Q: What are the two sequences?

A: The target, a Streptococcus peptidase C26 domain protein or one domain of it, is: MRQNKPILAICRGVQLVNVAFGGTLNQEIEGHWQGLPFGTSHSIETVDGSVVSKLFGKESQVNSVHRQSIKDLAPNFRVTAVDPRDQTVEAIESIDEHRIIGLQWHPEFLVNEEDGNLELFEYLLNEL

The starting nanobody is: QVQLQESGGGLVQAGGSLRLSCAASGGTFNLDIMGWFRQAPGKEREFVAASIKQYGTTYYADSVRGRFTISRDNAKNTVYLEMNSLKPEDTAVYYCAARRLDFDGNIIRLLELFWGQGTQVTVSS

Here is the predicted structure of the unmutated complex.
Amino acid sequence: MRQNKPILAICRGVQLVNVAFGGTLNQEIEGHWQGLPFGTSHSIETVDGSVVSKLFGKESQVNSVHRQSIKDLAPNFRVTAVDPRDQTVEAIESIDEHRIIGLQWHPEFLVNEEDGNLELFEYLLNEL
Amino acid sequence: QVQLQESGGGLVQAGGSLRLSCAASGGTFNLDIMGWFRQAPGKEREFVAASIKQYGTTYYADSVRGRFTISRDNAKNTVYLEMNSLKPEDTAVYYCAARRLDFDGNIIRLLELFWGQGTQVTVSS
């Protein structure tokens, strides 16, 4: 019996998952490279009812160390967060049986911050 | 089959301290994330703290930050929860949890999740 294990894709991982399922990438974007991943550089706005909104709230601050982004999203995903400055896709989740959550930032480097970072560990220990 | 065994629970007065331990035995010992949840009577289970081996980092729920410290001994596959400045609202059954993860670069597959049987912590006022 085959089971789809839950997947968390981070930063380049979300881009790779999108391409693997038939999506495309913007090759050079601006405003999303802060150098080292420590501290935050921009906000995200999340989609109500999404896993990311439950974990991060309606709006959160994130880091950014990427020069590519999702352009065309693969059909089995939906966008669950964007950067409101330029509408860059910052989170996705699958709408089918694949059980995939993708985050364009690096939450693992924002640990011990008051907002948002607990959700990575809760996700990893929950049955989502 | 991996088994998680908690110990160190008990009765303590408010302001006191306890140290919980959770030892993993049997089966595969590559438990990439280990942590603690708690459940008070009539309430849903809530996250307390976790430690991820891959990142070398620890995480805490807001209600315990500054009072509880999680640590792990990877050689013993054991995670600890040092609880200080205990309050009556910390009264709960504390469960150890652990999950195997498969890291393929920035893609993380969430594998088996294991739970302990729980240890009672009671904080009297």

Numbering runs sequentially along each chain, not by an antibody scheme. All structures and binding effects here, however plausible, are computed rather than measured.

Q: Where does the nanobody sit?

A: Its CDR3 pairs like an extra strand with the backbone of target Pro6, Leu8 and Ile10. CDR1, CDR2 and the framework cover a neighboring hydrophobic surface around the target helix bearing Phe121, Leu124 and Leu125.

Q: What does mutating nanobody Arg109 to Ile, in CDR3, do?

A: It gives a predicted gain and becomes the current lead. Arg lay against target Ile7, whereas Ile rests on target Lys5. Beta-branched residues favor extended backbones, which may suit this strand-like stretch.

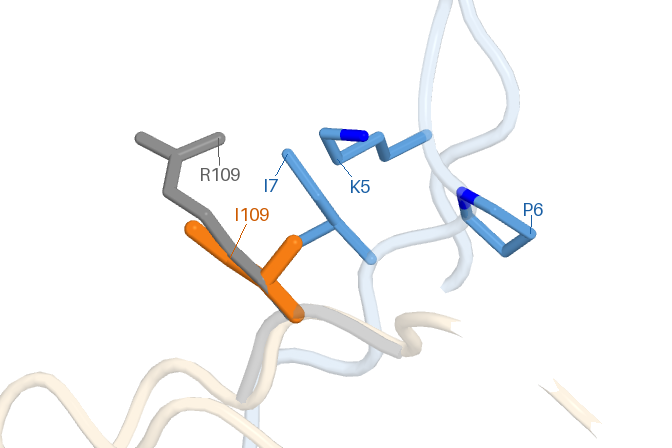
Arg109 to Ile near target Lys5, Pro6 and Ile7, with the old side chain gray, the new one orange and target residues blue. Only one of the repeated predictions is pictured each time, with dashes for its possible hydrogen bonds; the discussion ignores those that don't recur across predictions.

Q: Next, Ile33 to Leu in CDR1 with Tyr59 to Trp in CDR2?

A: A predicted gain, and both are kept. Position 33 still meets target Leu124 and Leu125, and 59 still meets target Val111, Leu118 and Phe121. The larger ring may cover that hydrophobic patch better, though either mutation could be responsible.

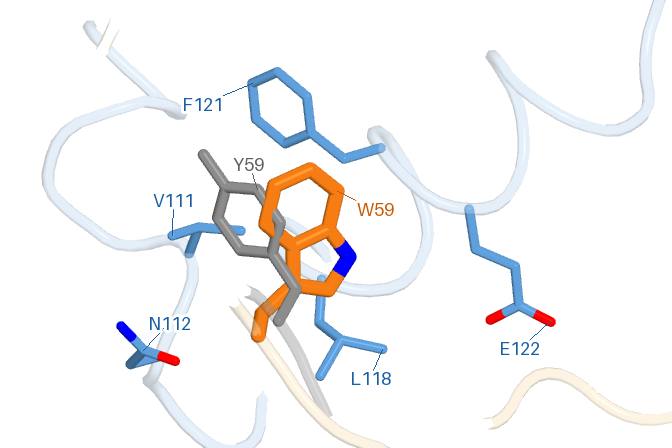
Tyr59 to Trp near target Val111, Leu118 and Phe121.

Q: And Tyr55 to Asn with Asn106 to Ser?

A: The predicted loss is large, so the current lead stays. Tyr55 in CDR2 leaned on target Glu108, and Asn106 in CDR3 paired with target Ile10. Both side chains shrink, but with no reliable pose the cause is unclear.

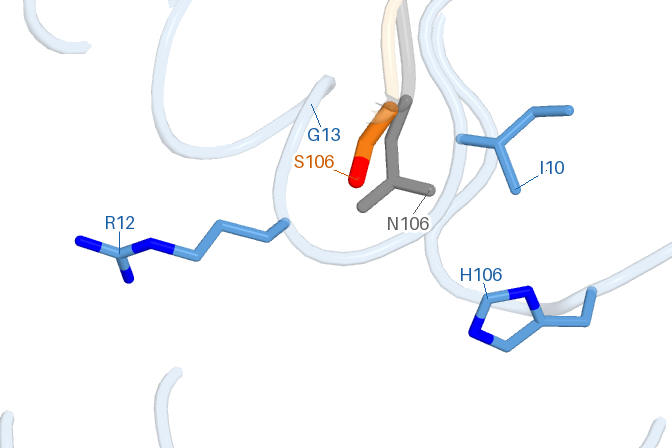
Asn106 to Ser near target Ile10, Arg12 and Gly13.

Q: What about Phe29 to Asp, Ile52 to Leu, Thr57 to Gly and Asn106 to Glu?

A: Together they bring a predicted gain, and all carry forward. Glu106 keeps the backbone bond to target Ile10, adding a salt bridge and a backbone hydrogen bond with target Arg12. Position 29 stays off the interface, while 52 and 57 only graze it. Nanobody Trp59 also gains a hydrogen bond to the backbone of target Leu110. Glu106 is a plausible contributor, but is not isolated.

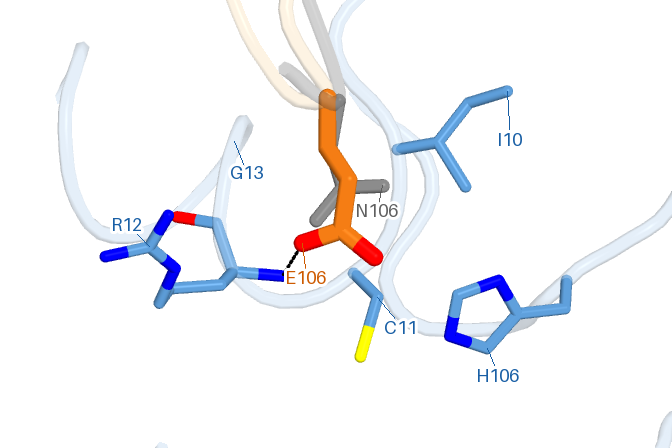
Asn106 to Glu near target Ile10, Arg12 and Gly13.

Q: Gly57 to Ser, Thr58 to Ile, Ile107 to Met and Leu113 to Phe?

A: This design is dropped with a large predicted loss. Positions 57 and 58 only brushed the target, but in CDR3 Ile107 sat on target Gly13 and Val17, and Leu113 on target residues 125 to 127. The replacements may fit poorly, though no dependable pose shows which.

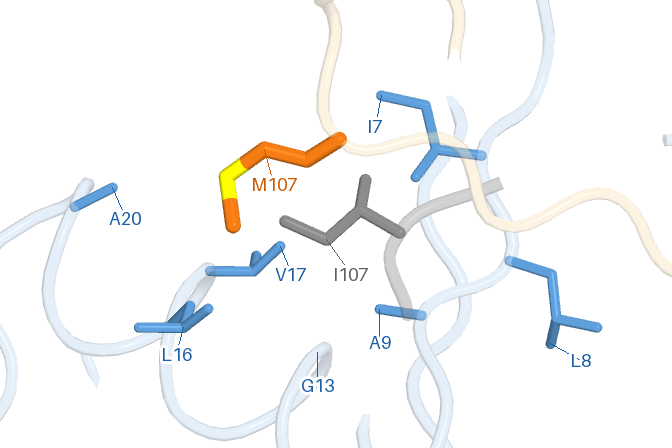
Ile107 to Met near target Gly13, Leu16 and Val17.

Q: How do Leu33 to Ile and Ile108 to Leu fare?

A: They yield a predicted loss and are discarded. Position 33 keeps its partners. Position 108 still pairs with target Leu8 but no longer touches target Ile10, and nanobody Trp59 loses its hydrogen bond and its contact with target Leu118. Side-chain branching seems to matter at one or both positions.

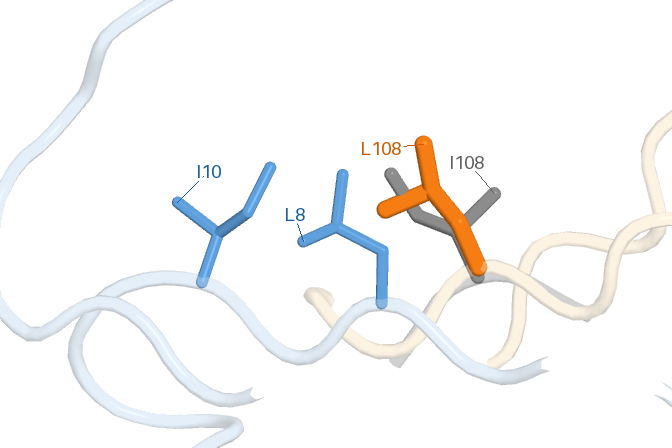
Ile108 to Leu near target Leu8 and Ile10.

Q: Thr58 to Trp with Ile107 to Ser?

A: A predicted loss, leaving the current lead in place. Trp58 settles on target Val111, which Thr only grazed, but Ser107 gives up the packing on target Gly13 and Val17, and nanobody Glu106 loses its hydrogen bond to target Arg12. A small polar residue probably leaves that hydrophobic spot underfilled.

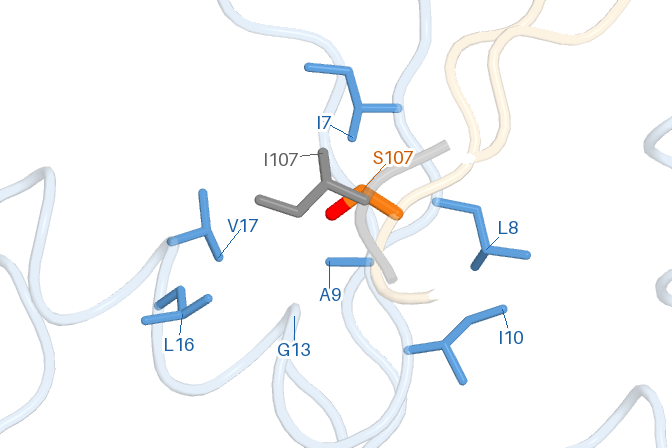
Ile107 to Ser near target Ile10, Gly13 and Val17.

Q: What of Leu33 to Arg, Gly35 to Leu, Tyr55 to Trp and Trp59 to Met?

A: The design suffers a large predicted loss and is set aside. No trustworthy pose emerges. Arg33 would put charge against target Leu124 and Leu125, Leu35 adds bulk near Leu125, Trp55 enlarges a ring on target Glu108 and Phe109, and Met59 removes one from target Phe121. Any could contribute.

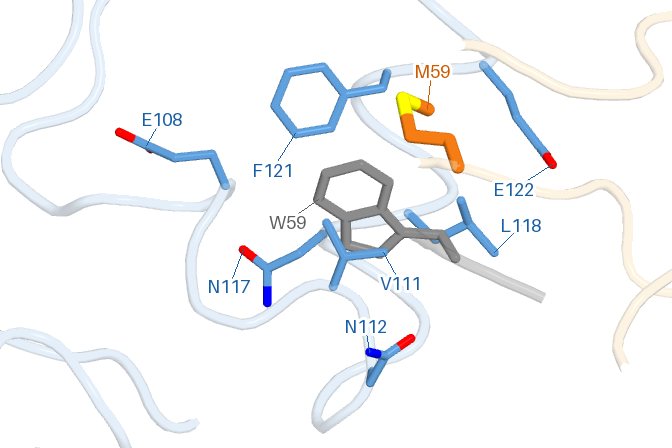
Trp59 to Met near target Val111, Leu118 and Phe121.

Q: And Trp59 to His alone?

A: That is a predicted loss, so Trp stays. His retains target Val111 and Phe121 but loses Glu108, Leu118 and the hydrogen bond to Leu110. The smaller, more polar ring apparently cannot span the patch.

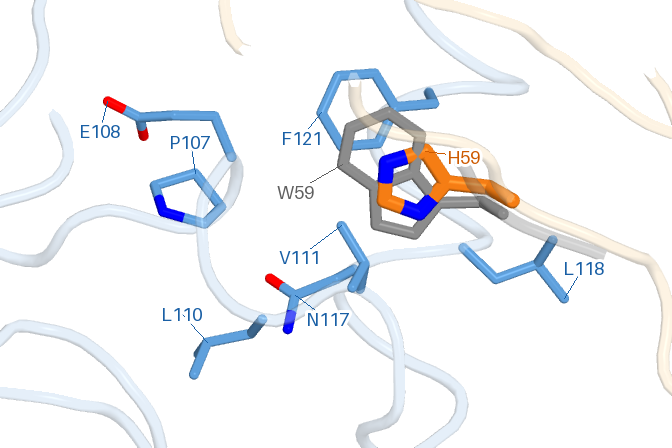
Trp59 to His near target Leu110, Val111, Leu118 and Phe121.

Q: Gln54 to Arg in CDR2 with Leu111 to Arg in CDR3?

A: A predicted gain makes this the current lead. Position 54 has no steady contact before or after. Arg111 lies against target Lys5 as Leu did, now bringing like charges together. Nanobody Leu110 picks up target Ile7, but nanobody Asp62 nears the similarly charged target Glu113. These contacts do not readily explain the result.

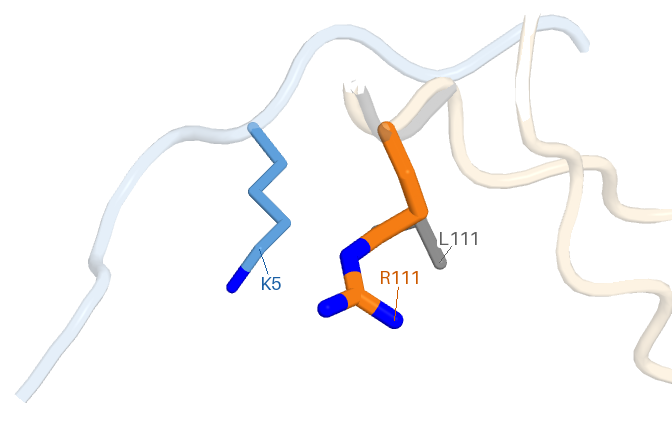
Leu111 to Arg near target Lys5.

Q: What follows from Leu33 to Ala, Gly57 to Ala, Ile107 to Trp and Leu110 to Arg?

A: A large predicted loss, and none is kept. The pose is uncertain, so blame cannot be assigned. Ala33 offers less to target Leu124 and Leu125, Ala57 adds a methyl near target Val111, Trp107 may crowd target Gly13, and Arg110 puts charge where Leu met target Pro6, Ile7, Leu124 and Leu128.

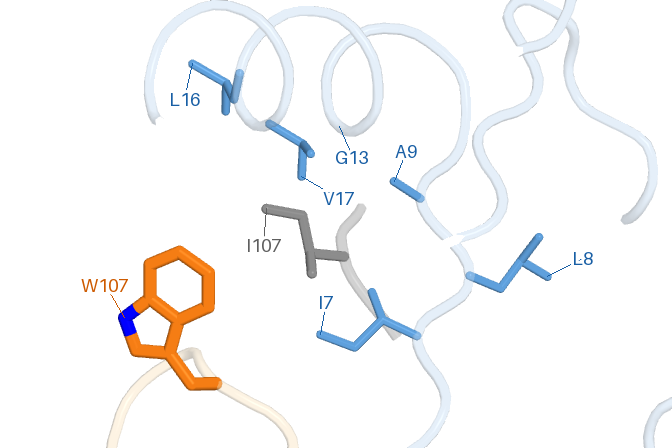
Ile107 to Trp, laid onto the earlier design's pose, near target Gly13, Leu16 and Val17.

Q: Leu110 to Ile by itself?

A: Predicted binding is essentially unchanged, and the current lead stands. Ile keeps the backbone bond to target Pro6 and the packing on Pro6, Leu124 and Leu128, losing Ile7. Either aliphatic shape seems acceptable.

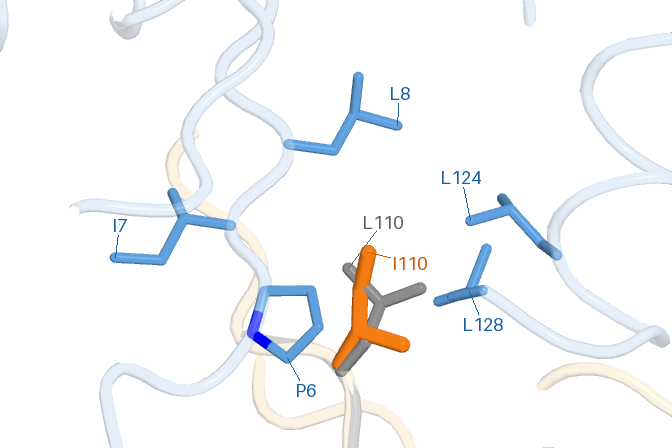
Leu110 to Ile near target Pro6, Ile7, Leu124 and Leu128.

Q: Arg99 to Leu, in CDR3?

A: This mutation causes a large predicted loss and is rejected. Arg hydrogen-bonded to the backbone of target Leu124 and Asn126, where the helix ends and carbonyls tend to be exposed. Leu cannot donate those bonds, which may be why no convincing pose remains.

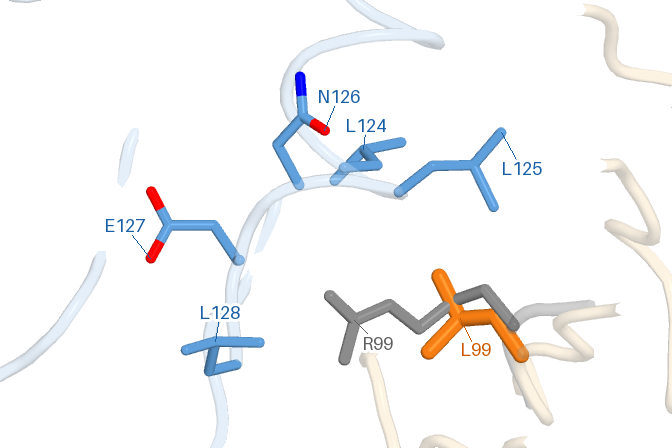
Arg99 to Leu near target Leu124, Leu125 and Asn126.

Q: Leu113 to Val?

A: The predicted loss is large, so Leu remains. It rested on target Leu125, Asn126 and Glu127, whereas the shorter Val only skims Leu125. Nanobody Arg99 also loses its bond to Asn126, suggesting that Leu helps seat this corner.

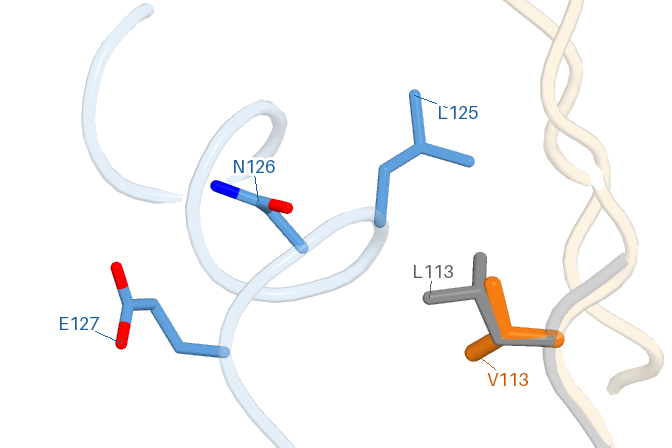
Leu113 to Val near target Leu125, Asn126 and Glu127.

Q: Gly57 to Ser with Trp59 to Tyr?

A: The pair is dropped after a large predicted loss. Ser57 grazes the same residues as Gly. Tyr59 keeps target Phe121 and hydrogen-bonds to the backbone of target Glu108 instead of Leu110, but loses packing on Glu108, Val111 and Leu118. Reduced coverage is a likely factor.

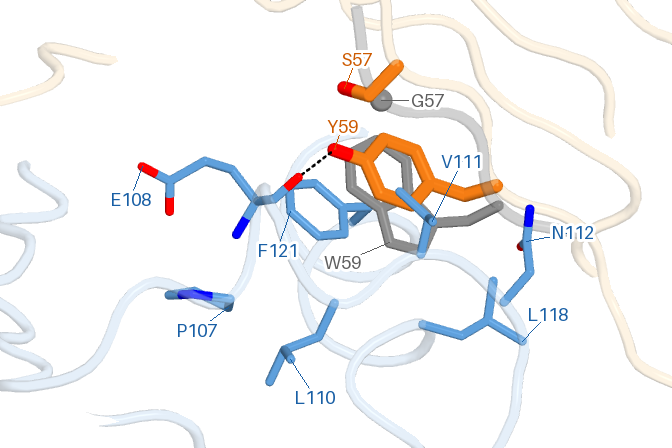
Trp59 to Tyr and Gly57 to Ser near target Glu108, Val111, Leu118 and Phe121.

Q: And Trp59 to Tyr with Glu106 to Asp?

A: A predicted loss, and neither is adopted. Tyr59 again swaps hydrogen bonds and loses target Leu118, but holds Val111. The shorter Asp106 keeps only its backbone bond to target Ile10, no longer reaching Arg12. The milder loss hints that Ser57 adds to the damage in the previous design, though the comparison is indirect.

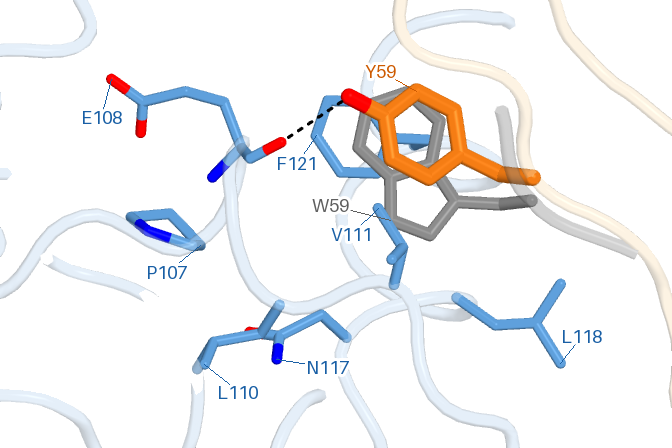
Trp59 to Tyr near target Glu108, Val111, Leu118 and Phe121.

Q: Which design comes out best overall?

A: The current lead, with a large predicted gain over the start and a confidently modelled interface. It carries Asp29, Leu33, Leu52, Arg54, Gly57, Trp59, Glu106, Ile109 and Arg111: QVQLQESGGGLVQAGGSLRLSCAASGGTDNLDLMGWFRQAPGKEREFVAASLKRYGGTWYADSVRGRFTISRDNAKNTVYLEMNSLKPEDTAVYYCAARRLDFDGEIIILRELFWGQGTQVTVSS

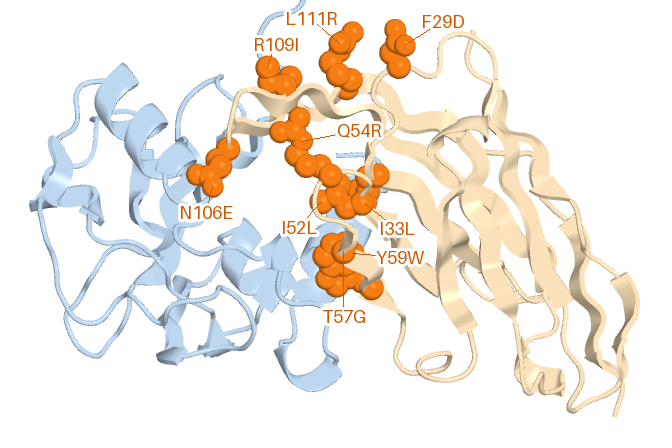
The whole final complex, target pale blue and nanobody pale orange, with side chains that differ from the start as orange spheres.

Q: What does this target want from a binder?

A: The predictions favor a CDR3 paired with the target's Pro6 to Ile10 backbone, with Ile at nanobody position 109 and Leu or Ile at 110. Single mutations also support Arg99 bonding to the helix end, Leu113 beside it, and Trp59 spanning target Val111, Leu118 and Phe121.

Combined mutations more tentatively favor nanobody Leu33, Tyr55, Gly57, Ile107, Ile108 and a Glu106 that reaches the backbone of target Arg12, although its salt bridge does not persist in the final model.

The predictions argue against smaller side chains at 59 or 113, against losing the hydrogen-bond donor at 99 and, less certainly, against charge at the hydrophobic positions 33 and 110.